# Recognition of a charged helical surface on KdsC by a minibinder

A surface that mixes carboxylates with small hydrophobic patches poses a chemical problem: a partner has to cover the nonpolar groups without stranding charges away from water. The site studied here, on the 3-deoxy-D-manno-octulosonate 8-phosphate phosphatase KdsC, was such a surface.

Target sequence: MINYDLNKIKAIIFDIDGVLSAETINLSADGTPLRTVNIKDGYAIQLAMKLGLRIAILSGARVDSLRVRYEGLGVEDIYLGCAVKIATYDEFLAIYGYTDEEVMYMGDDIPDLEIMRRVGCPVCPKDACAEIREVSVYVSDRDGGYGCGRDVIEQVLRAQGKWVMNAKAFGW

Starting minibinder, 79 residues: SKREIRRLEREVERLLNYAYALQIKYNVSDETMGRVERAYRMLMEAKAAGVSDEDYIKHPKAVIRFMQTIIKLILEANA

A model of the two together, with the target as the first chain:
């Protein structure tokens, strides 16, 4: 159970590698990284967007297939190739007028630490690094890439009284 | 309060003008300035929406923080 007032949450920001994708990455014959996606995360993301819980992606990775996937789920805020993640986080808050307390951030490693110290609700997958687990108010029982996104989205939607409450739950 | 909102709005304008001055001085990319300008446009849209002062005040606070972060990065890159 996430130890936070989840009714405050207006947005959830996810890293990709080690969170929505497995941290171990296959390479194609020409050395191109081939990332994983999790189907249960996909369901949760599109449902959240349909129900007014904003999902954003914030990653240092610059890969067109990631953009195609998350746009297909209805995500509108996709920040790839981020050299300085805190600047992009500040930008995201400015676009929507959010406060730190209205944001959940799921990260797994040191590049996420600065943001996770700022947000009201820092969360992480089970296999996040020690520094990330230490600052998180919740550690998922799921490893990165294996349903940790679904885990936290489901908890927020349940707390807000939005989980499986109408026909929107049944199509995607 | 409305006095605090006006103070924050004046600070946004000051930071925006300073960012433009830095663009000229250091030839800051159009991409970076576009991000600053978008944040300012979203603030103007929030003001036009006529929401409560309690909800509105969050917008200039967030814009100020973003502009300060960008200005810091510009200055550090050109130190």
């Amino acid at each position: 159970m996430i130890n936070y007032d989840l009714n405050k949450i207006k947005a959830i920001i996810f890293d990709i590698d080690g969170v929505l994708s497995a941290e171990t990455i296959n390479l194609s014959a020409d050395g191109t990284p081939l990332r994983t996606v999790n189907i249960k995360d996909g369901y949760a993301i599109q449902l959240a967007m349909k129900l007014g819980l904003r999902i954003a992606i914030l990653s240092g990775a610059r890969v067109d297939s990631l953009r195609v996937r998350y746009e297909g789920l209805g995500v509108e805020d996709i920040y790839l190739g981020c050299a300085v993640k805190i600047a992009t986080y500040d930008e995201f808050l400015a676009i929507y007028g959010y406060t730190d307390e209205e944001v959940m951030y799921m990260g797994d490693d040191i590049p996420d630490l600065e943001i996770m110290r700022r947000v009201g609700c820092p969360v992480c997958p089970k296999d996040a690094c020690a520094e990330i687990r230490e600052v998180s108010v919740y550690v998922s029982d799921r490893d990165g890439g294996y349903g940790c996104g679904r885990d936290v989205i489901e908890q927020v939607l349940r707390a807000q009284g939005k989980w499986v409450m109408n026909a929107k739950a049944f199509g995607w | 309060s409305k006095r605090e909102i006006r103070r924050l709005e004046r600070e946004v304008e000051r930071l925006l003008n300073y960012a433009y001055a830095l663009q000229i001085k250091y030839n800051v990319s159009d991409e970076t300035m576009g991000r600053v300008e978008r944040a300012y446009r979203m603030l103007m849209e929030a003001k036009a929406a006529g929401v409560s002062d309690e909800d509105y005040i969050k917008h200039p606070k967030a814009v100020i923080r973003f502009m300060q972060t960008i200005i810091k990065l510009i200055l550090e890159a050109n130190a």

All structures, and every gain, loss or unchanged outcome, were estimated by computation rather than measured.

The binder's second and third helices faced a helical stretch of the target bearing D90, E91, A94 and I95, along with nearby loops. Each trial introduced mutations into the baseline, the best binder design up to that point.

## Trial 1: R38Y/D55E

With R38Y/D55E, the modelled interface deteriorated sharply. Binder R38, on helix 2, had rested against target I95, whereas D55, on helix 3, had no persistent partner. The variant could not be placed reliably, and the effects of the two mutations could not be separated.

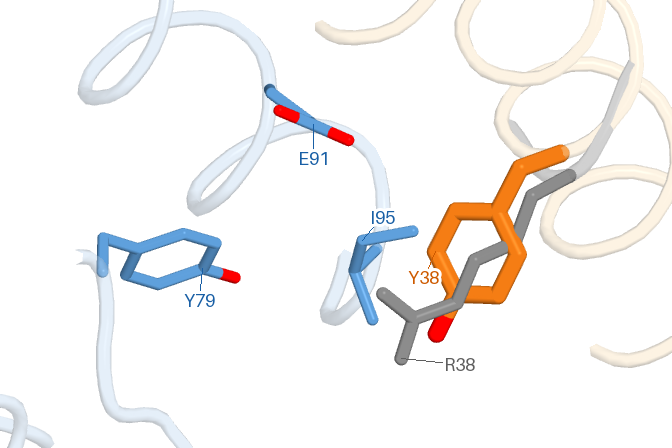
R38Y laid onto the earlier pose, with the old side chain gray, the new one orange, and target Y79, E91 and I95 blue. Each close-up shows one of several predicted models, with close polar atoms joined by dashes; the description keeps to bonds found in a majority of the models.

## Trial 2: R38H

R38H alone gave a much poorer predicted binder, with no dependable binding geometry. Histidine is shorter than arginine and mostly neutral, so the loss may have reflected reduced reach toward target I95, the missing charge, or both.

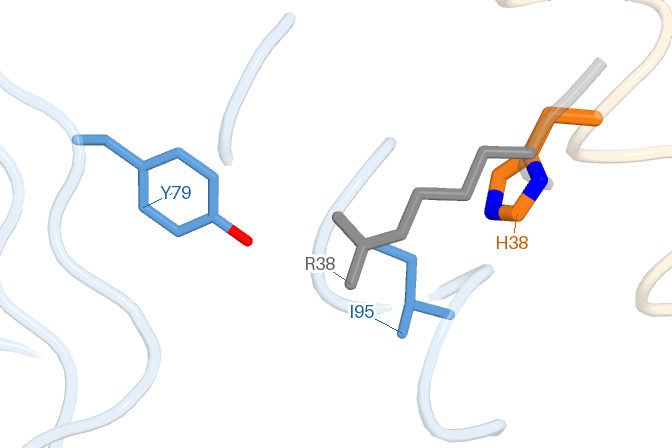
R38H beside target Y79 and I95.

## Trial 3: A62Y/V63M

A62Y/V63M caused a large deterioration in the modelled interface. On binder helix 3, A62 had nestled against target L93 and A94, and binder V63 against the same alanine. No convincing complex emerged, suggesting that one or both larger side chains obstructed this close approach.

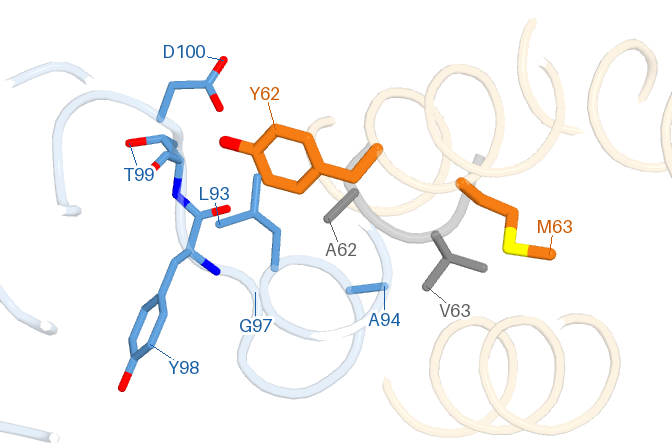
A62Y/V63M with target L93, A94 and G97 through D100.

## Trial 4: Y18R

Predicted binding was far poorer after Y18R. This helix 1 residue had made no lasting contact with the target, yet the binder's placement became uncertain. The contacts did not explain the result.

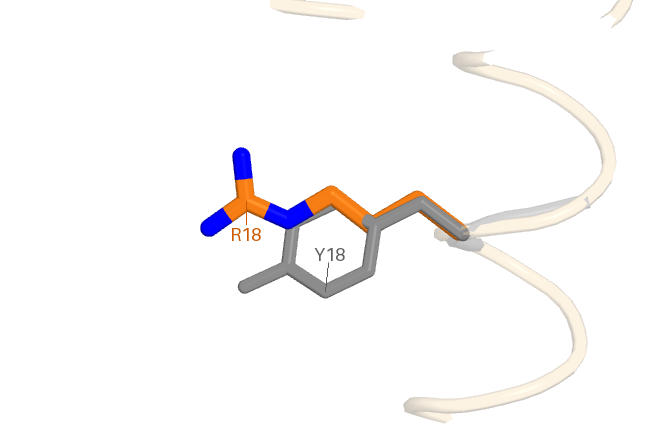
Y18R laid onto the earlier pose, with no target residue near enough to draw.

## Trial 5: M42A/E45A

With M42A/E45A, the modelled interface improved. On binder helix 2, alanine at 42 kept methionine's contact with target I95, while position 45 had no steady partner before or after. Methionine's bulk thus appeared dispensable, although neither mutation could be credited alone. Both entered the baseline.

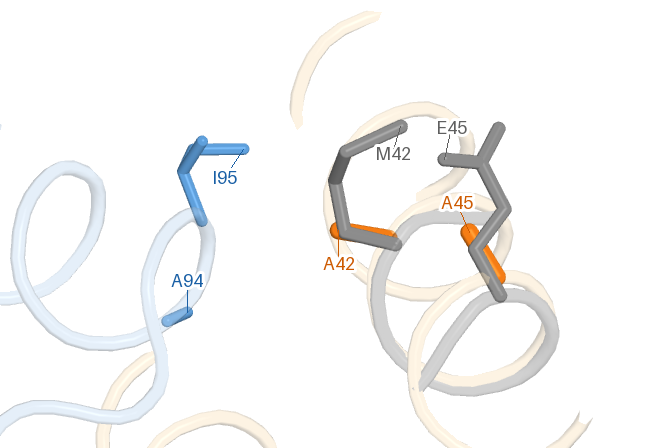
M42A/E45A with target A94 and I95.

## Trial 6: F66I

F66I made a far poorer predicted binder than the new baseline. The phenyl ring on helix 3 had lain across target D90 and E91, and the variant had no well-defined position. A smaller, β-branched side chain probably could not replace that broad, flat face.

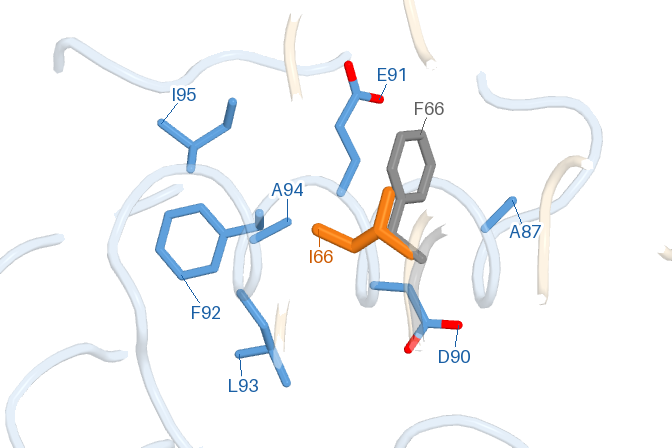
F66I laid onto the earlier pose, near target A87 and D90 through I95.

## Trial 7: R38F/K58M

The modelled interface deteriorated severely under R38F/K58M. Binder R38 had touched target I95. Binder K58, on helix 3, had leaned on target T99 and formed a salt bridge with E102, despite the target's nearby K10. Both positive charges were removed together, so the failure to dock reliably could not be assigned to either mutation.

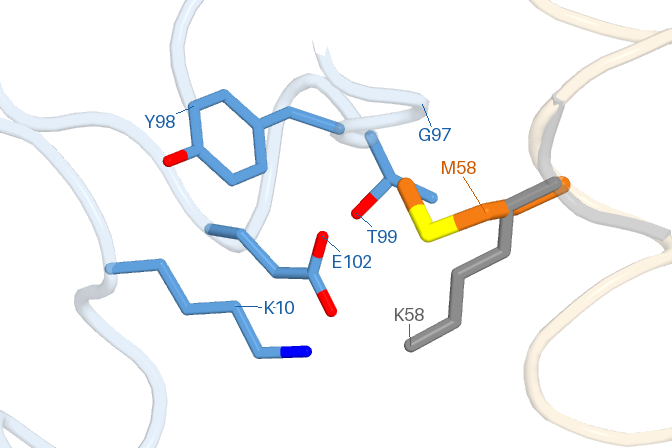
K58M laid onto the earlier pose, near target K10, T99 and E102.

## Trial 8: R38L

R38L yielded a much poorer predicted binder. Leucine would ordinarily suit a neighbour such as target I95, but no trustworthy arrangement resulted. Together with R38H, this suggested that arginine supplied length or charge beyond simple nonpolar contact.

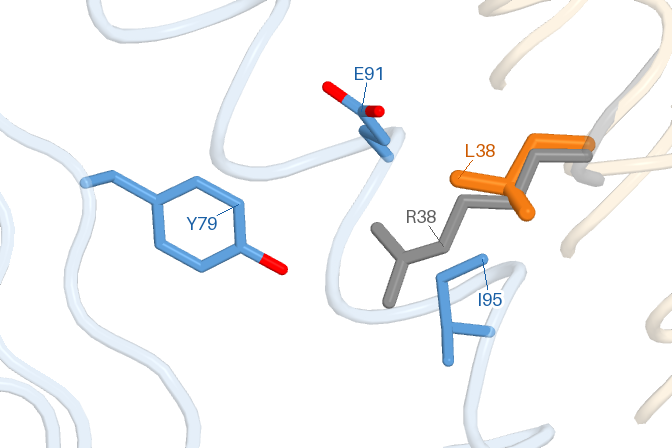
R38L laid onto the earlier pose, near target Y79, E91 and I95.

## Trial 9: R65D

After R65D, the modelled interface deteriorated greatly. On binder helix 3, R65 had paired with target D100 and lain against D90 and the like-charged R118. The variant's orientation was unresolved, plausibly because aspartate removed the salt bridge and brought negative charge toward the target's carboxylates.

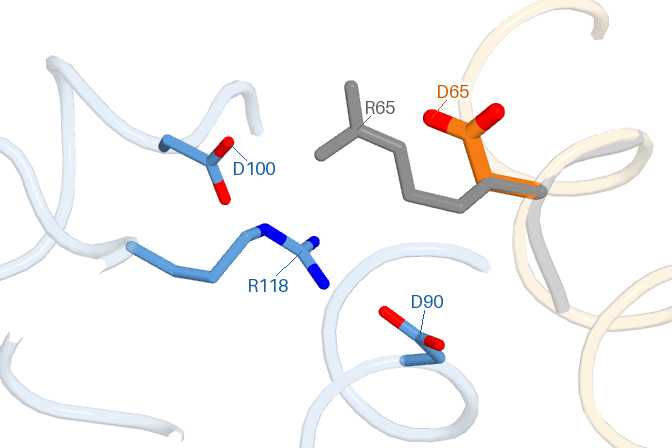
R65D laid onto the earlier pose, near target D90, D100 and R118.

## Trial 10: R35H

R35H was a far poorer predicted binder. The arginine on helix 2 had formed a salt bridge with target E91. Histidine still touched that glutamate and hydrogen-bonded to it, but the ion pair was gone, implying that a neutral hydrogen bond was an inadequate substitute.

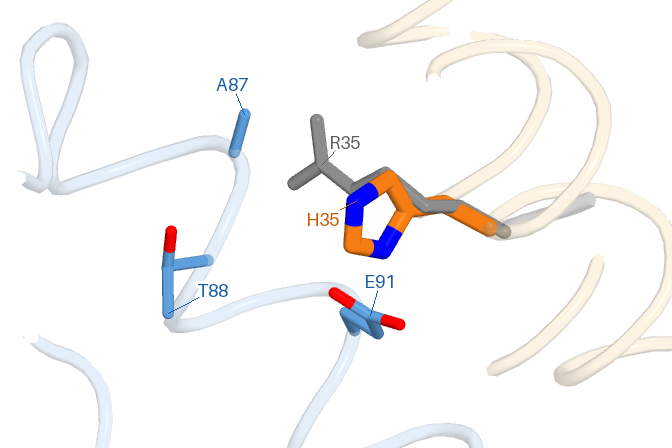
R35H with target A87, T88 and E91.

## Trial 11: K58F

K58F brought a steep deterioration in the modelled interface and left the docking uncertain. Phenylalanine would have relieved any repulsion from target K10 but could not pair with target E102. The salt bridge apparently mattered more, though the ring may also have fitted badly.

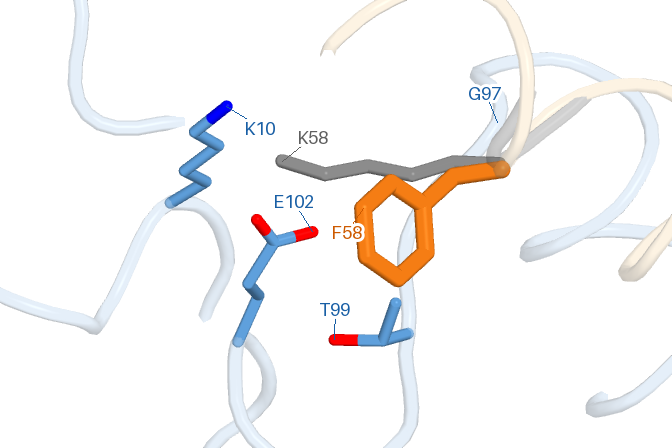
K58F laid onto the earlier pose, near target K10, G97, T99 and E102.

## Trial 12: A42K

A42K produced a better predicted binder and was carried into the baseline. Lysine touched target I95, as alanine and methionine had. Its methylenes may have offered nonpolar surface while its charge complemented an acidic site, but no new salt bridge appeared to account for the gain.

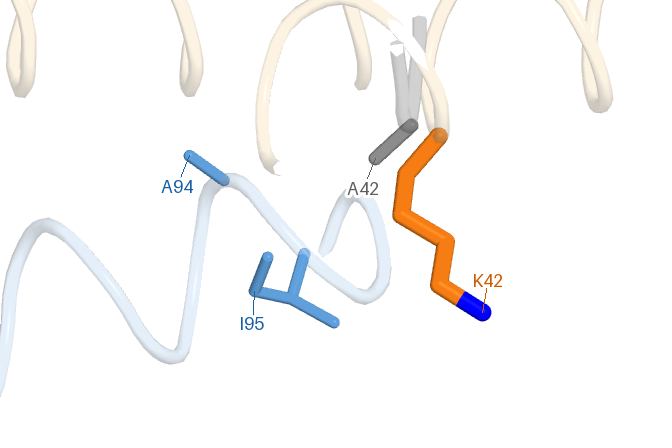
A42K beside target A94 and I95.

## Trial 13: A39M

With A39M, the modelled interface became much poorer. On binder helix 2, A39 had only grazed target A94 and I95. Methionine pressed against target E91 and I95, and binder K58 gained contact with target G97. However, binder R35 lost its packing against E91, and binder R38 and K42 theirs against I95. The longer side chain seemed to displace its neighbours.

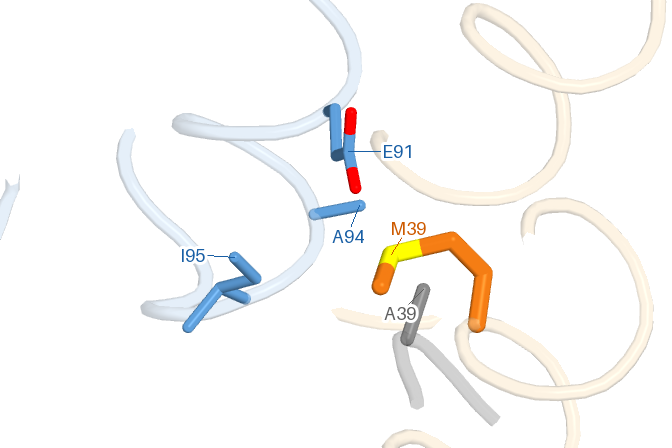
A39M with target E91, A94 and I95.

## Trial 14: T69H

Predicted binding fell steeply with T69H. The threonine on helix 3 had sat against target A87 and hydrogen-bonded to D90. No credible bound arrangement remained, perhaps because imidazole could not reproduce the hydroxyl's geometry in so little room.

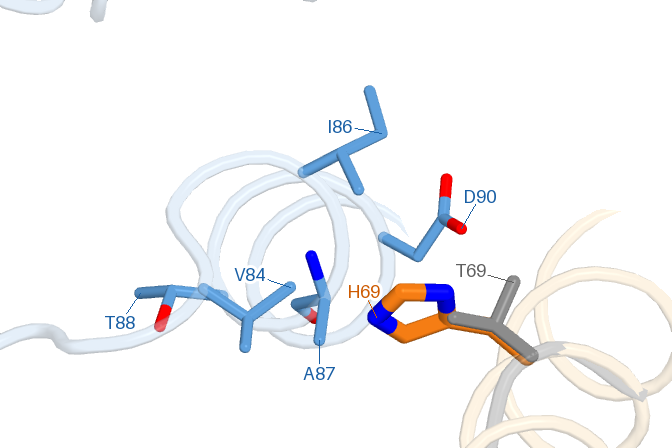
T69H laid onto the earlier pose, near target V84, A87 and D90.

## Trial 15: A39L

A39L gave a far poorer predicted binder. Leucine reached target E91 and A94, while binder K58 picked up target G97 and binder F66 target A87. In exchange, binder R35, R38 and V63 lost their packing against target E91, I95 and A94, respectively. As with methionine, added bulk seemed to disturb more valuable contacts.

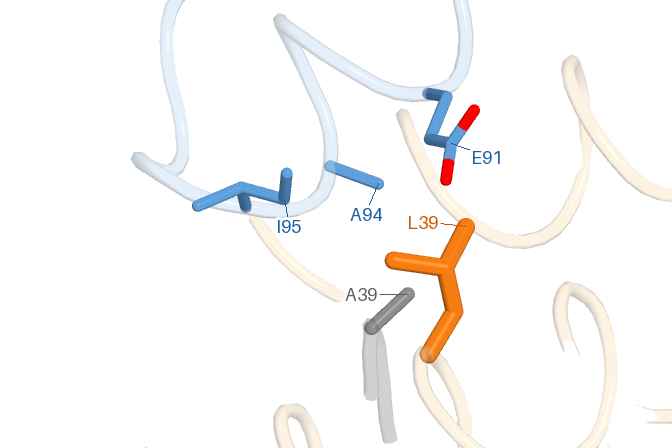
A39L with target E91, A94 and I95.

## Trial 16: H59L

The modelled interface deteriorated heavily on introducing H59L. In the baseline, this helix 3 histidine hydrogen-bonded to the backbone of target A94 and lay against Y96 and G97. Leucine, whose side chain cannot hydrogen-bond, kept no stable contact, and the binder moved. Histidine had probably helped to fix its register.

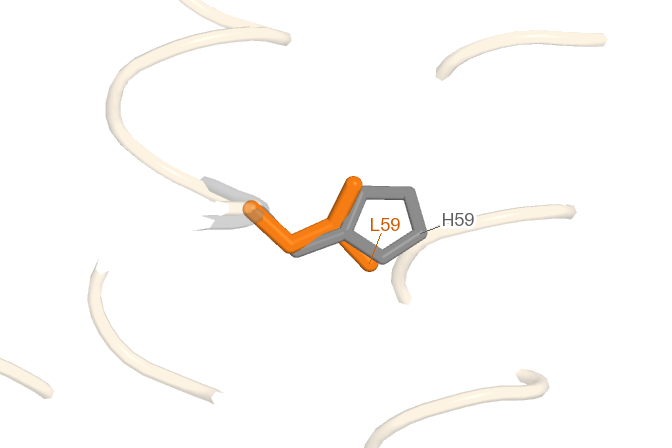
H59L with the old binder laid onto the new pose and no target residue near enough to draw.

## Trial 17: A39V

A39V left predicted binding essentially unchanged and was not retained. Valine met target A94, but binder V63 and F66 both lost touch with it. The exchange appeared roughly even and, unlike methionine or leucine, valine spared the packing of binder R35 and R38.

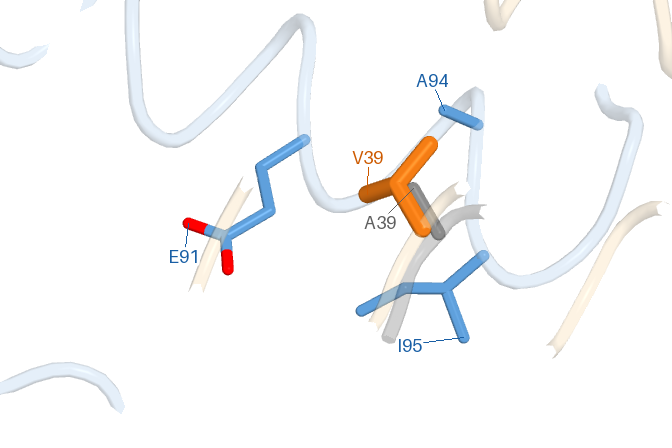
A39V with target E91, A94 and I95.

## The resulting design

The best design came from trial 12 and differed from the start by M42K/E45A. It was a far better predicted binder than the starting design, with a confidently modelled interface.

Final sequence: SKREIRRLEREVERLLNYAYALQIKYNVSDETMGRVERAYRKLMAAKAAGVSDEDYIKHPKAVIRFMQTIIKLILEANA

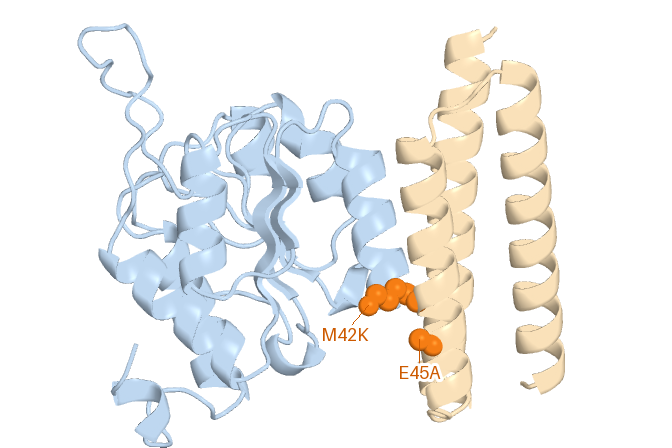
The whole final complex, with the target pale blue, the binder pale orange and the M42K/E45A side chains as orange spheres.

## What this site asked of a binder

The predictions favored long cationic side chains opposite the target's carboxylates: binder R35 with E91, K58 with E102 and R65 with D100. Around target I95 they favored arginine at binder position 38 and lysine over alanine at 42, in a background with alanine at 45.

Along binder helix 3, they favored the aromatic face of F66 over target D90 and E91, and hydrogen bonds from H59 to the target's A94 backbone and from T69 to target D90. The binder's compact A62 and V63 were tested only together, and its L73, against target V84, was never varied.

The changes to avoid, by these predictions, were neutralizing or reversing the interfacial cations, replacing the hydrogen-bonding residues, enlarging 62 and 63 together, and putting leucine or methionine at 39, where alanine or valine sufficed. Lack of target contact was no guarantee of tolerance, as Y18R showed.